# Design review: a nanobody against ribosomal protein uS15

The surface under review was a largely helical face of small ribosomal subunit protein uS15, together with neighbouring loop residues and the end of the chain. It mixed charged and polar side chains with hydrophobic ones and several glycines.

Target sequence: MALTTDEKKDIITKYSQAKGDTGSPEIQVAILTKEVEKLQGHLGDNKHDSPAKRGLLSKIAKRRRLLRYLTTHNPERYTKIIKDLGLKK

Starting nanobody (VHH): QLQLVESGGGLVQAGGSLRLSCTASGFGASTGWFRQGPGKEREFVASIRAVFGTTYYADSVKGRFTISRDNAKNTLYLQMNSLKSEDTAVYYCATADWPIDFYYRPEEYDYWGKGTRVTVSS

Residues were numbered sequentially along each chain, not by an antibody scheme. All structures and changes in binding came from computer prediction, with nothing measured at the bench. A script chose the edits, and each mutant was built on and compared with the baseline, meaning the best design up to that point.

## The binder's CDR loops and their flanks

For Tyr56Trp, the predicted direction of binding was downward. This position flanked the binder's CDR2, where tryptophan added bulk and removed a hydroxyl. Neither the start nor the mutant could be placed reliably on the target, so no contact explained the loss.

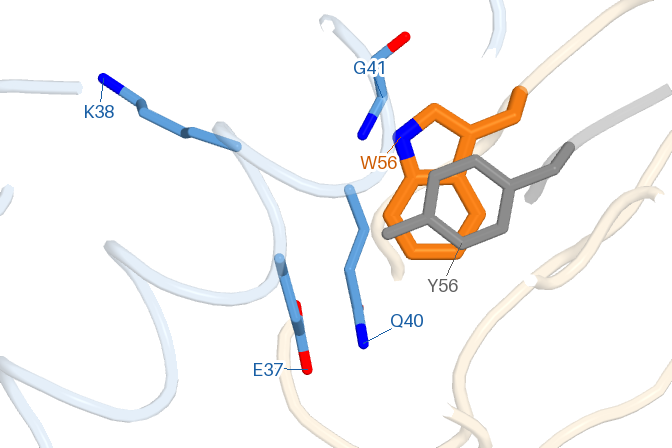
Tyr56Trp near target Glu37, Lys38, Gln40 and Gly41, with the old side chain gray, the new one orange and target residues blue. In every panel, a dashed line is a polar contact in that particular model; the text goes by what most predictions agree on, which may be fewer bonds.

As for Gly28Glu, predicted binding suffered. The edit put a charged side chain on a flexible CDR1 glycine and may have restricted the loop, although the binder's placement was uncertain both before and after.

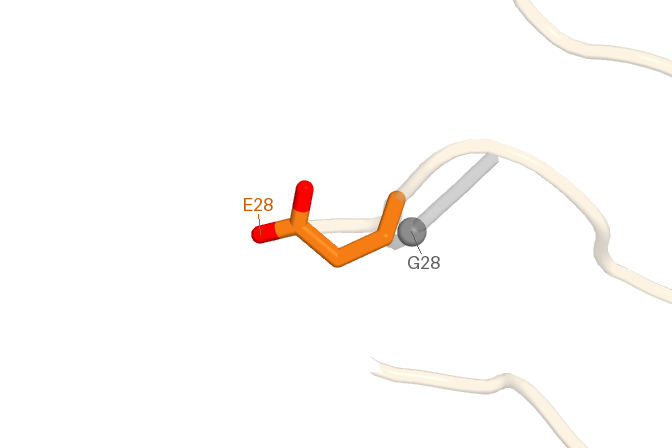
Gly28Glu, with the old binder laid onto the new pose and no target residue near enough to draw.

With Arg49Gly + Tyr56Asn swapped in, the nanobody ended up a weaker predicted binder. It lost a positive charge and an aromatic ring around CDR2. No dependable complex emerged, and the effects of the edits could not be separated.

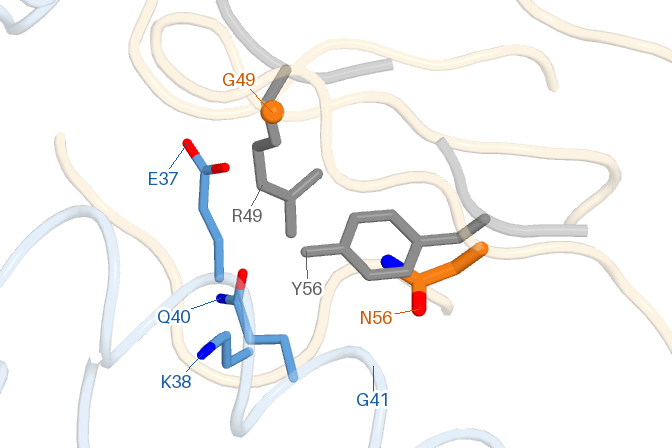
Arg49Gly + Tyr56Asn with target Glu37, Lys38, Gln40 and Gly41.

In the Tyr104Asn mutant, modelled recognition of the target was poorer. A broad ring in CDR3 gave way to a small amide, possibly costing packing surface, but the docking remained too doubtful to confirm that.

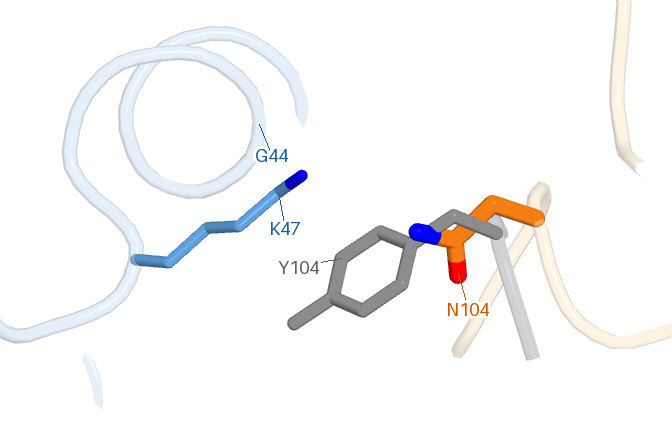
Tyr104Asn beside target Gly44 and Lys47.

Introduced into the baseline, Arg49Asn produced a computed loss in binding. Asparagine offered neither the reach nor the charge of arginine at this CDR2 position. With the interface unresolved, either could have mattered, and the starting design remained the baseline.

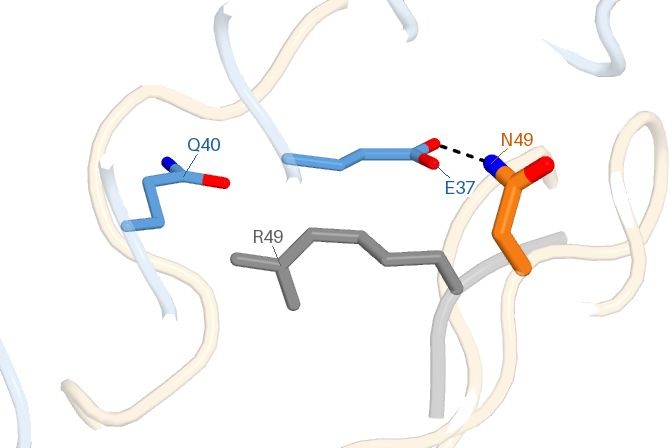
Arg49Asn beside target Glu37 and Gln40.

Phe27Val moved predicted binding downward. This CDR1 position stayed hydrophobic but lost its ring, which might have supported the loop's shape. There were no trustworthy contacts against which to check that idea.

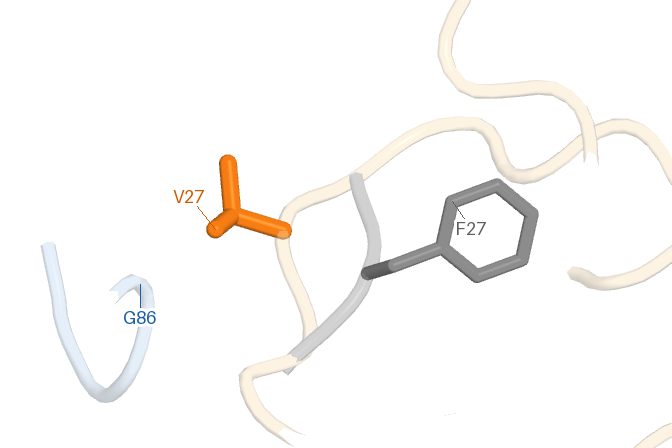
Phe27Val near target Gly86, with the old binder laid onto the new pose.

In the case of Ile100Val, predicted binding improved, and the mutant became the baseline. With this CDR3 side chain shorter by one carbon, the previously uncertain complex took on a defined arrangement, in which the Val100 backbone hydrogen-bonded to target Gln40. Since isoleucine has the same backbone, the benefit may have come from a loop that fitted more easily.

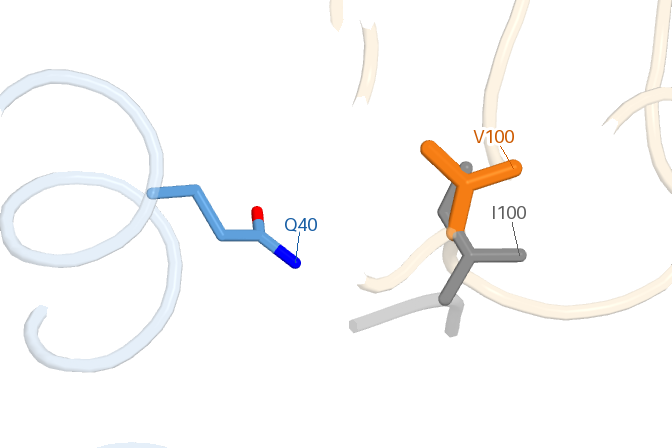
Ile100Val beside target Gln40.

## The target's C-terminal loop and the Glu37 helix

Swapping in Thr31Tyr + Trp98Tyr gave a stronger predicted binder, and both edits were carried forward. Binder position 31, in CDR1, had no persistent contact with the target in either form. In CDR3, Tyr98 lay against target Lys88 as tryptophan had, an aromatic face being a reasonable partner for lysine's long hydrocarbon stem. These similar contacts did not explain the gain, and neither edit could be credited alone.

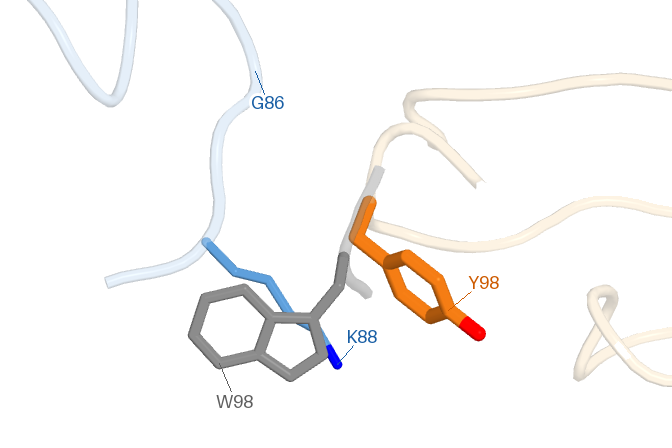
Trp98Tyr with target Gly86 and Lys88.

In the Tyr98Asp mutant, computed recognition of the target was far poorer. The ring that had rested on target Lys88 was gone, and the binder no longer docked convincingly. Although aspartate can pair with lysine, the result suggested that this site depended more on a broad packing surface than on an opposite charge.

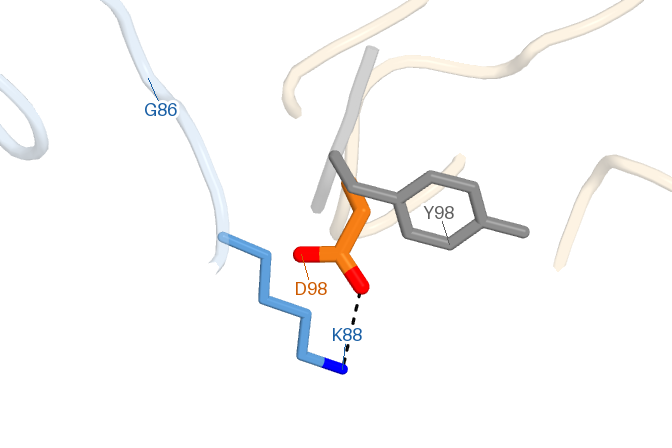
Tyr98Asp with target Gly86 and Lys88.

Added to the baseline, Thr54Tyr + Tyr103Leu produced a large loss in predicted binding. Binder Thr54 had packed against and hydrogen-bonded to target Glu37, while binder Tyr103 had covered target Gln40, Gly41 and Gly44. The mutant had no reliable placement. Crowding beside the glutamate and loss of a flat ring over the glycines were both plausible causes.

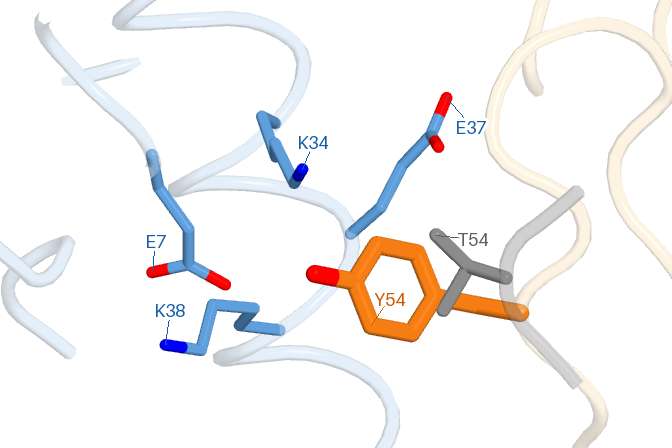
Thr54Tyr among target Glu7, Lys34, Glu37 and Lys38.

For Tyr98Asp + Tyr104Asn, the predicted direction was steeply downward. The edits removed the rings that had met target Lys88 and, in the case of binder Tyr104, target Gly44 and Lys47, leaving the complex ill-defined. Tyr98Asp alone had already caused a large drop from this baseline, so the pair said little about position 104.

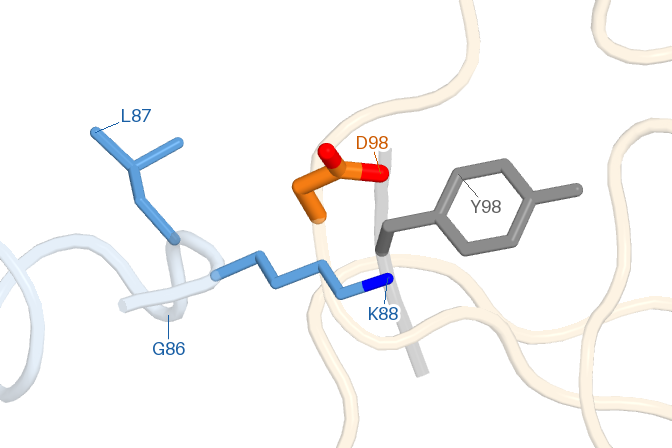
Tyr98Asp with target Gly86, Leu87 and Lys88.

As for Thr54Arg + Tyr103Asn, modelled binding suffered badly. The baseline's threonine bond to target Glu37 and tyrosine packing along the helix gave way to an uncertain arrangement. Arginine could in principle have paired with the glutamate, but it may have been too long for the space, or the missing ring may have outweighed any benefit.

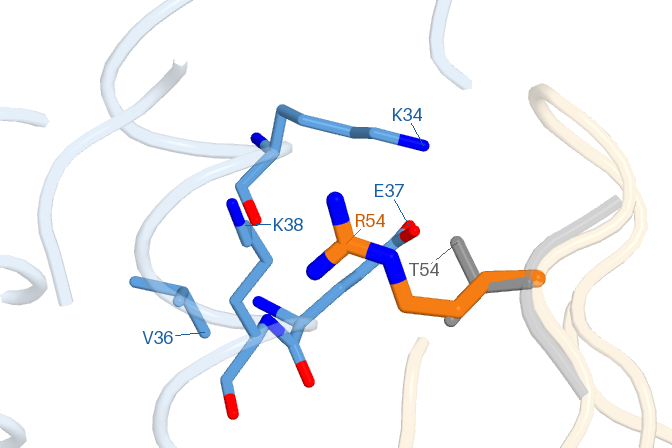
Thr54Arg near target Lys34, Val36, Glu37 and Lys38, with the mutant laid onto the earlier design's pose.

## The CDR3 aspartates opposite target Gln40 and Lys88

With Asp101Asn swapped in, the nanobody was predicted to bind more weakly. The residue kept its backbone hydrogen bond to target Gln40. New packing even appeared, with binder Tyr56 meeting target Gln40 and binder Phe102 meeting target Lys53 and Leu56. The contacts therefore did not account for the loss, though the negative charge may have been useful near a lysine-rich target.

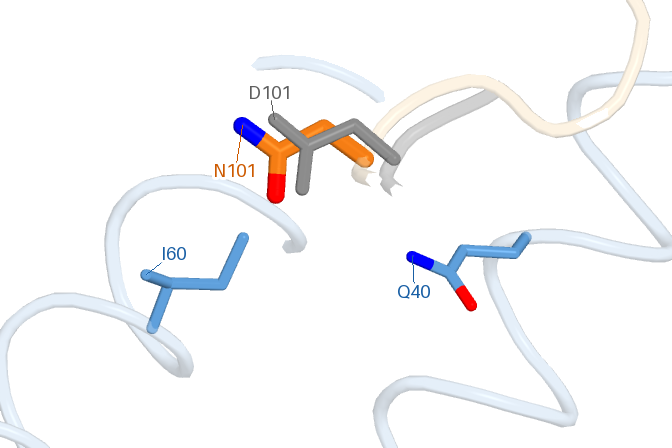
Asp101Asn with target Gln40 and Ile60.

In the Asp97Lys mutant, predicted recognition was far better, and this became the baseline. Binder Asp97 had formed a salt bridge with target Lys88, whereas Lys97 only grazed target Gly86, so the residue's own contacts did not explain the gain. In the new baseline, neighbouring Tyr98 lay against target Leu87 as well as Lys88. Releasing the salt bridge may have let CDR3 settle more favorably.

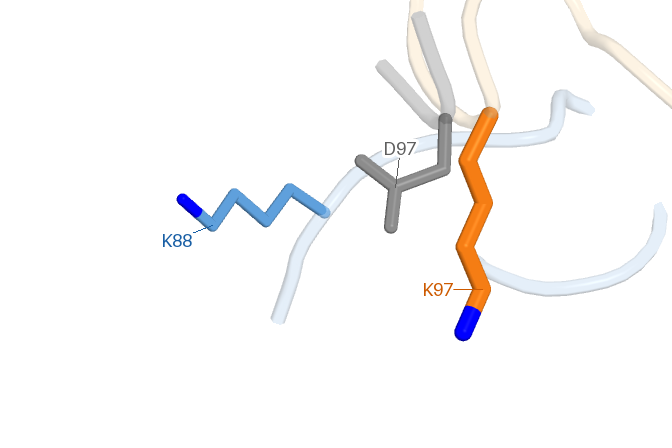
Asp97Lys beside target Lys88.

## The surfaces around target Gly41, Gly44 and Gly86

Introduced into that baseline, Tyr56Asp produced a loss in computed binding. Binder Tyr56 had hydrogen-bonded to the backbone of target Glu37 and packed against Glu37 and Gly41, while aspartate scarcely reached Gly41. Binder Phe102 aside, the other aromatic contacts shifted too: Phe52 lost its packing on target Glu37, and Tyr103 gained a hydrogen bond to the target Gly41 backbone. Aspartate was probably too short to replace the ring, and its charge was ill-suited to a nearby glutamate.

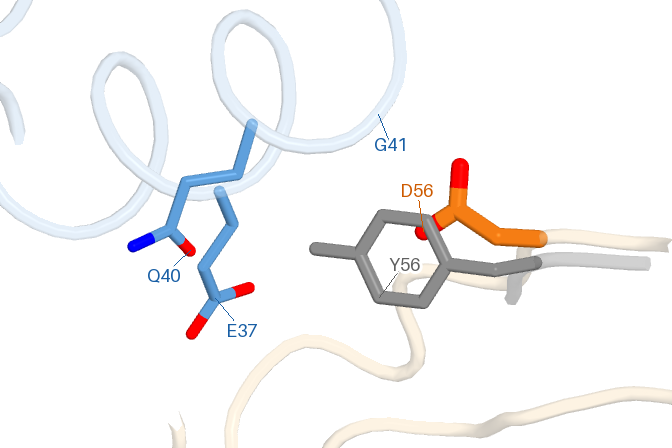
Tyr56Asp with target Glu37, Gln40 and Gly41.

Pro99Arg + Tyr104Asn sent predicted binding downward. Binder Pro99 had only brushed target Gly86 and Leu87. Arginine packed against both and against target Thr33, formed a salt bridge with Glu37, hydrogen-bonded to the Leu85 backbone and made a backbone-to-backbone bond with Gly86. Target Gln40 also gained packing from binder Tyr56 and a bond from the binder Asp101 backbone.

Against that, Asn104 kept no lasting hold where tyrosine had met target Gly44 and Lys47. Binder Phe52, Tyr98 and Tyr103 also lost their packing on target Tyr15, Leu87 and Gly41, respectively. The aromatic contacts may have been worth more than the new ones. Tyr104Asn had been unfavorable in the starting design, but Pro99Arg was never tested alone, so its own effect stayed unknown.

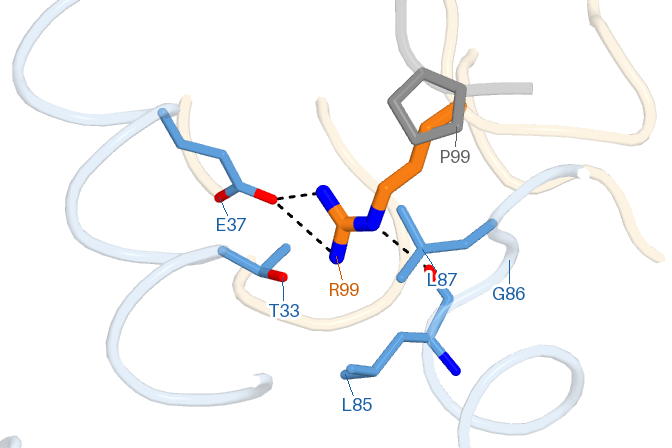
Pro99Arg among target Thr33, Glu37, Leu85, Gly86 and Leu87.

In the case of Tyr98Gln, predicted binding suffered heavily. Tyrosine had rested on target Leu87 and Lys88, but glutamine made only glancing contact with Gly86 and Lys88. New packing of binder Pro99 on target Gly86 did not compensate. Because neutral and acidic replacements both fared badly, the missing ring was the likeliest common cause.

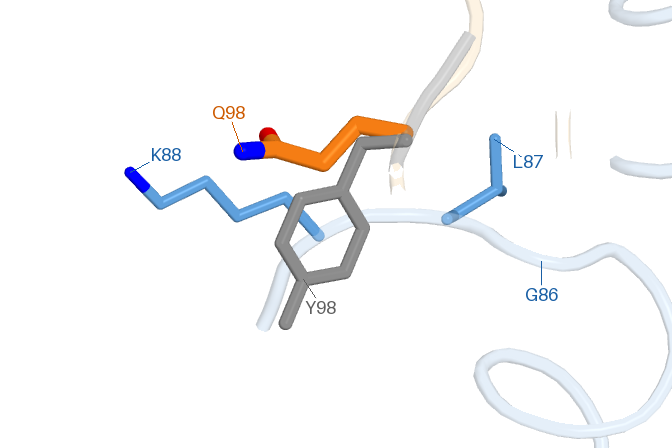
Tyr98Gln with target Gly86, Leu87 and Lys88.

Swapping in Tyr103Lys left a far weaker predicted binder. The tyrosine had lain over target Gly41 and Gly44, and the mutant could not be positioned with any certainty. Glycines leave a shallow opening on a helix, which a flat ring probably covered better than a flexible, charged chain.

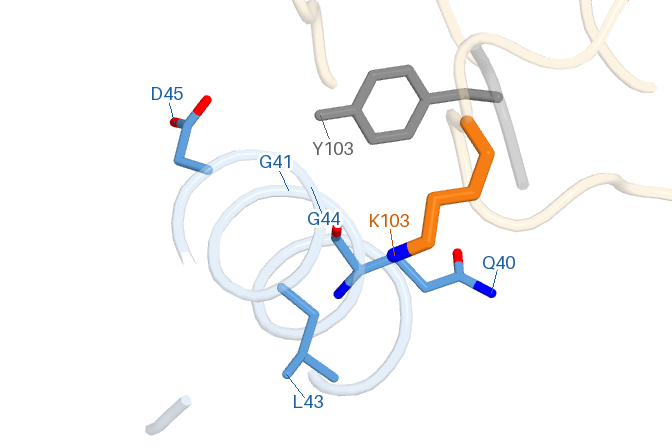
Tyr103Lys near target Gln40, Gly41, Leu43, Gly44 and Asp45, with the mutant laid onto the earlier design's pose.

## The whole interface

The highest-ranked design carried Thr31Tyr + Asp97Lys + Trp98Tyr + Ile100Val. Its predicted binding was far better than that of the start, and its interface was modelled with confidence.

Final sequence: QLQLVESGGGLVQAGGSLRLSCTASGFGASYGWFRQGPGKEREFVASIRAVFGTTYYADSVKGRFTISRDNAKNTLYLQMNSLKSEDTAVYYCATAKYPVDFYYRPEEYDYWGKGTRVTVSS

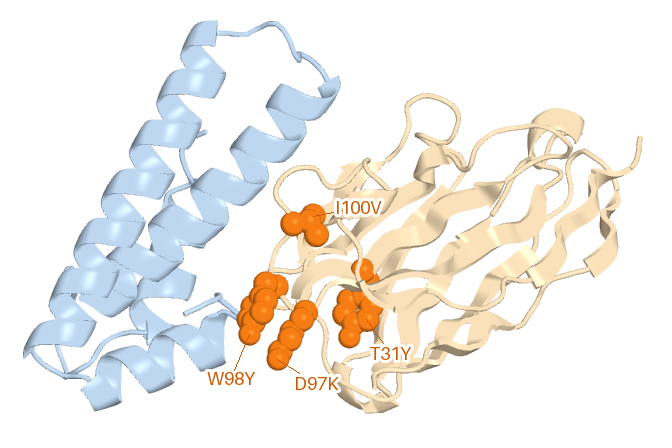
The whole final complex, with the target pale blue, the binder pale orange and side chains that differ from the start as orange spheres.

The predictions favored aromatic side chains across this surface: binder Tyr98 against target Leu87 and Lys88, Tyr103 over target Gly41 and Gly44, and Tyr104 against target Gly44 and Lys47. Binder Phe52 sat among target Ile11, Tyr15, Ala30, Thr33, Lys34, Glu37 and Leu85, with binder Val51 also on Leu85. That suggested keeping both hydrophobic, although neither was edited.

Around target Glu37, the favored side chains combined packing with hydrogen bonding. Binder Arg49, Thr54 and Tyr56 all lay against it, bonding to target Gln40, Glu37 and the Glu37 backbone, respectively. Target Asp45 formed a salt bridge with binder Lys62 but also sat near the like charge of binder Asp59, and neither of those positions was tested.

Within CDR3, the predictions preferred lysine to aspartate at 97, valine to isoleucine at 100, and aspartate to asparagine at 101. They argued against trading the interface tyrosines for small polar or charged residues and, on the less certain starting design, against enlarging Tyr56, shortening Arg49 or making the Phe27Val and Gly28Glu edits. Overall, they favored preserving aromatic packing over simply accumulating salt bridges and hydrogen bonds.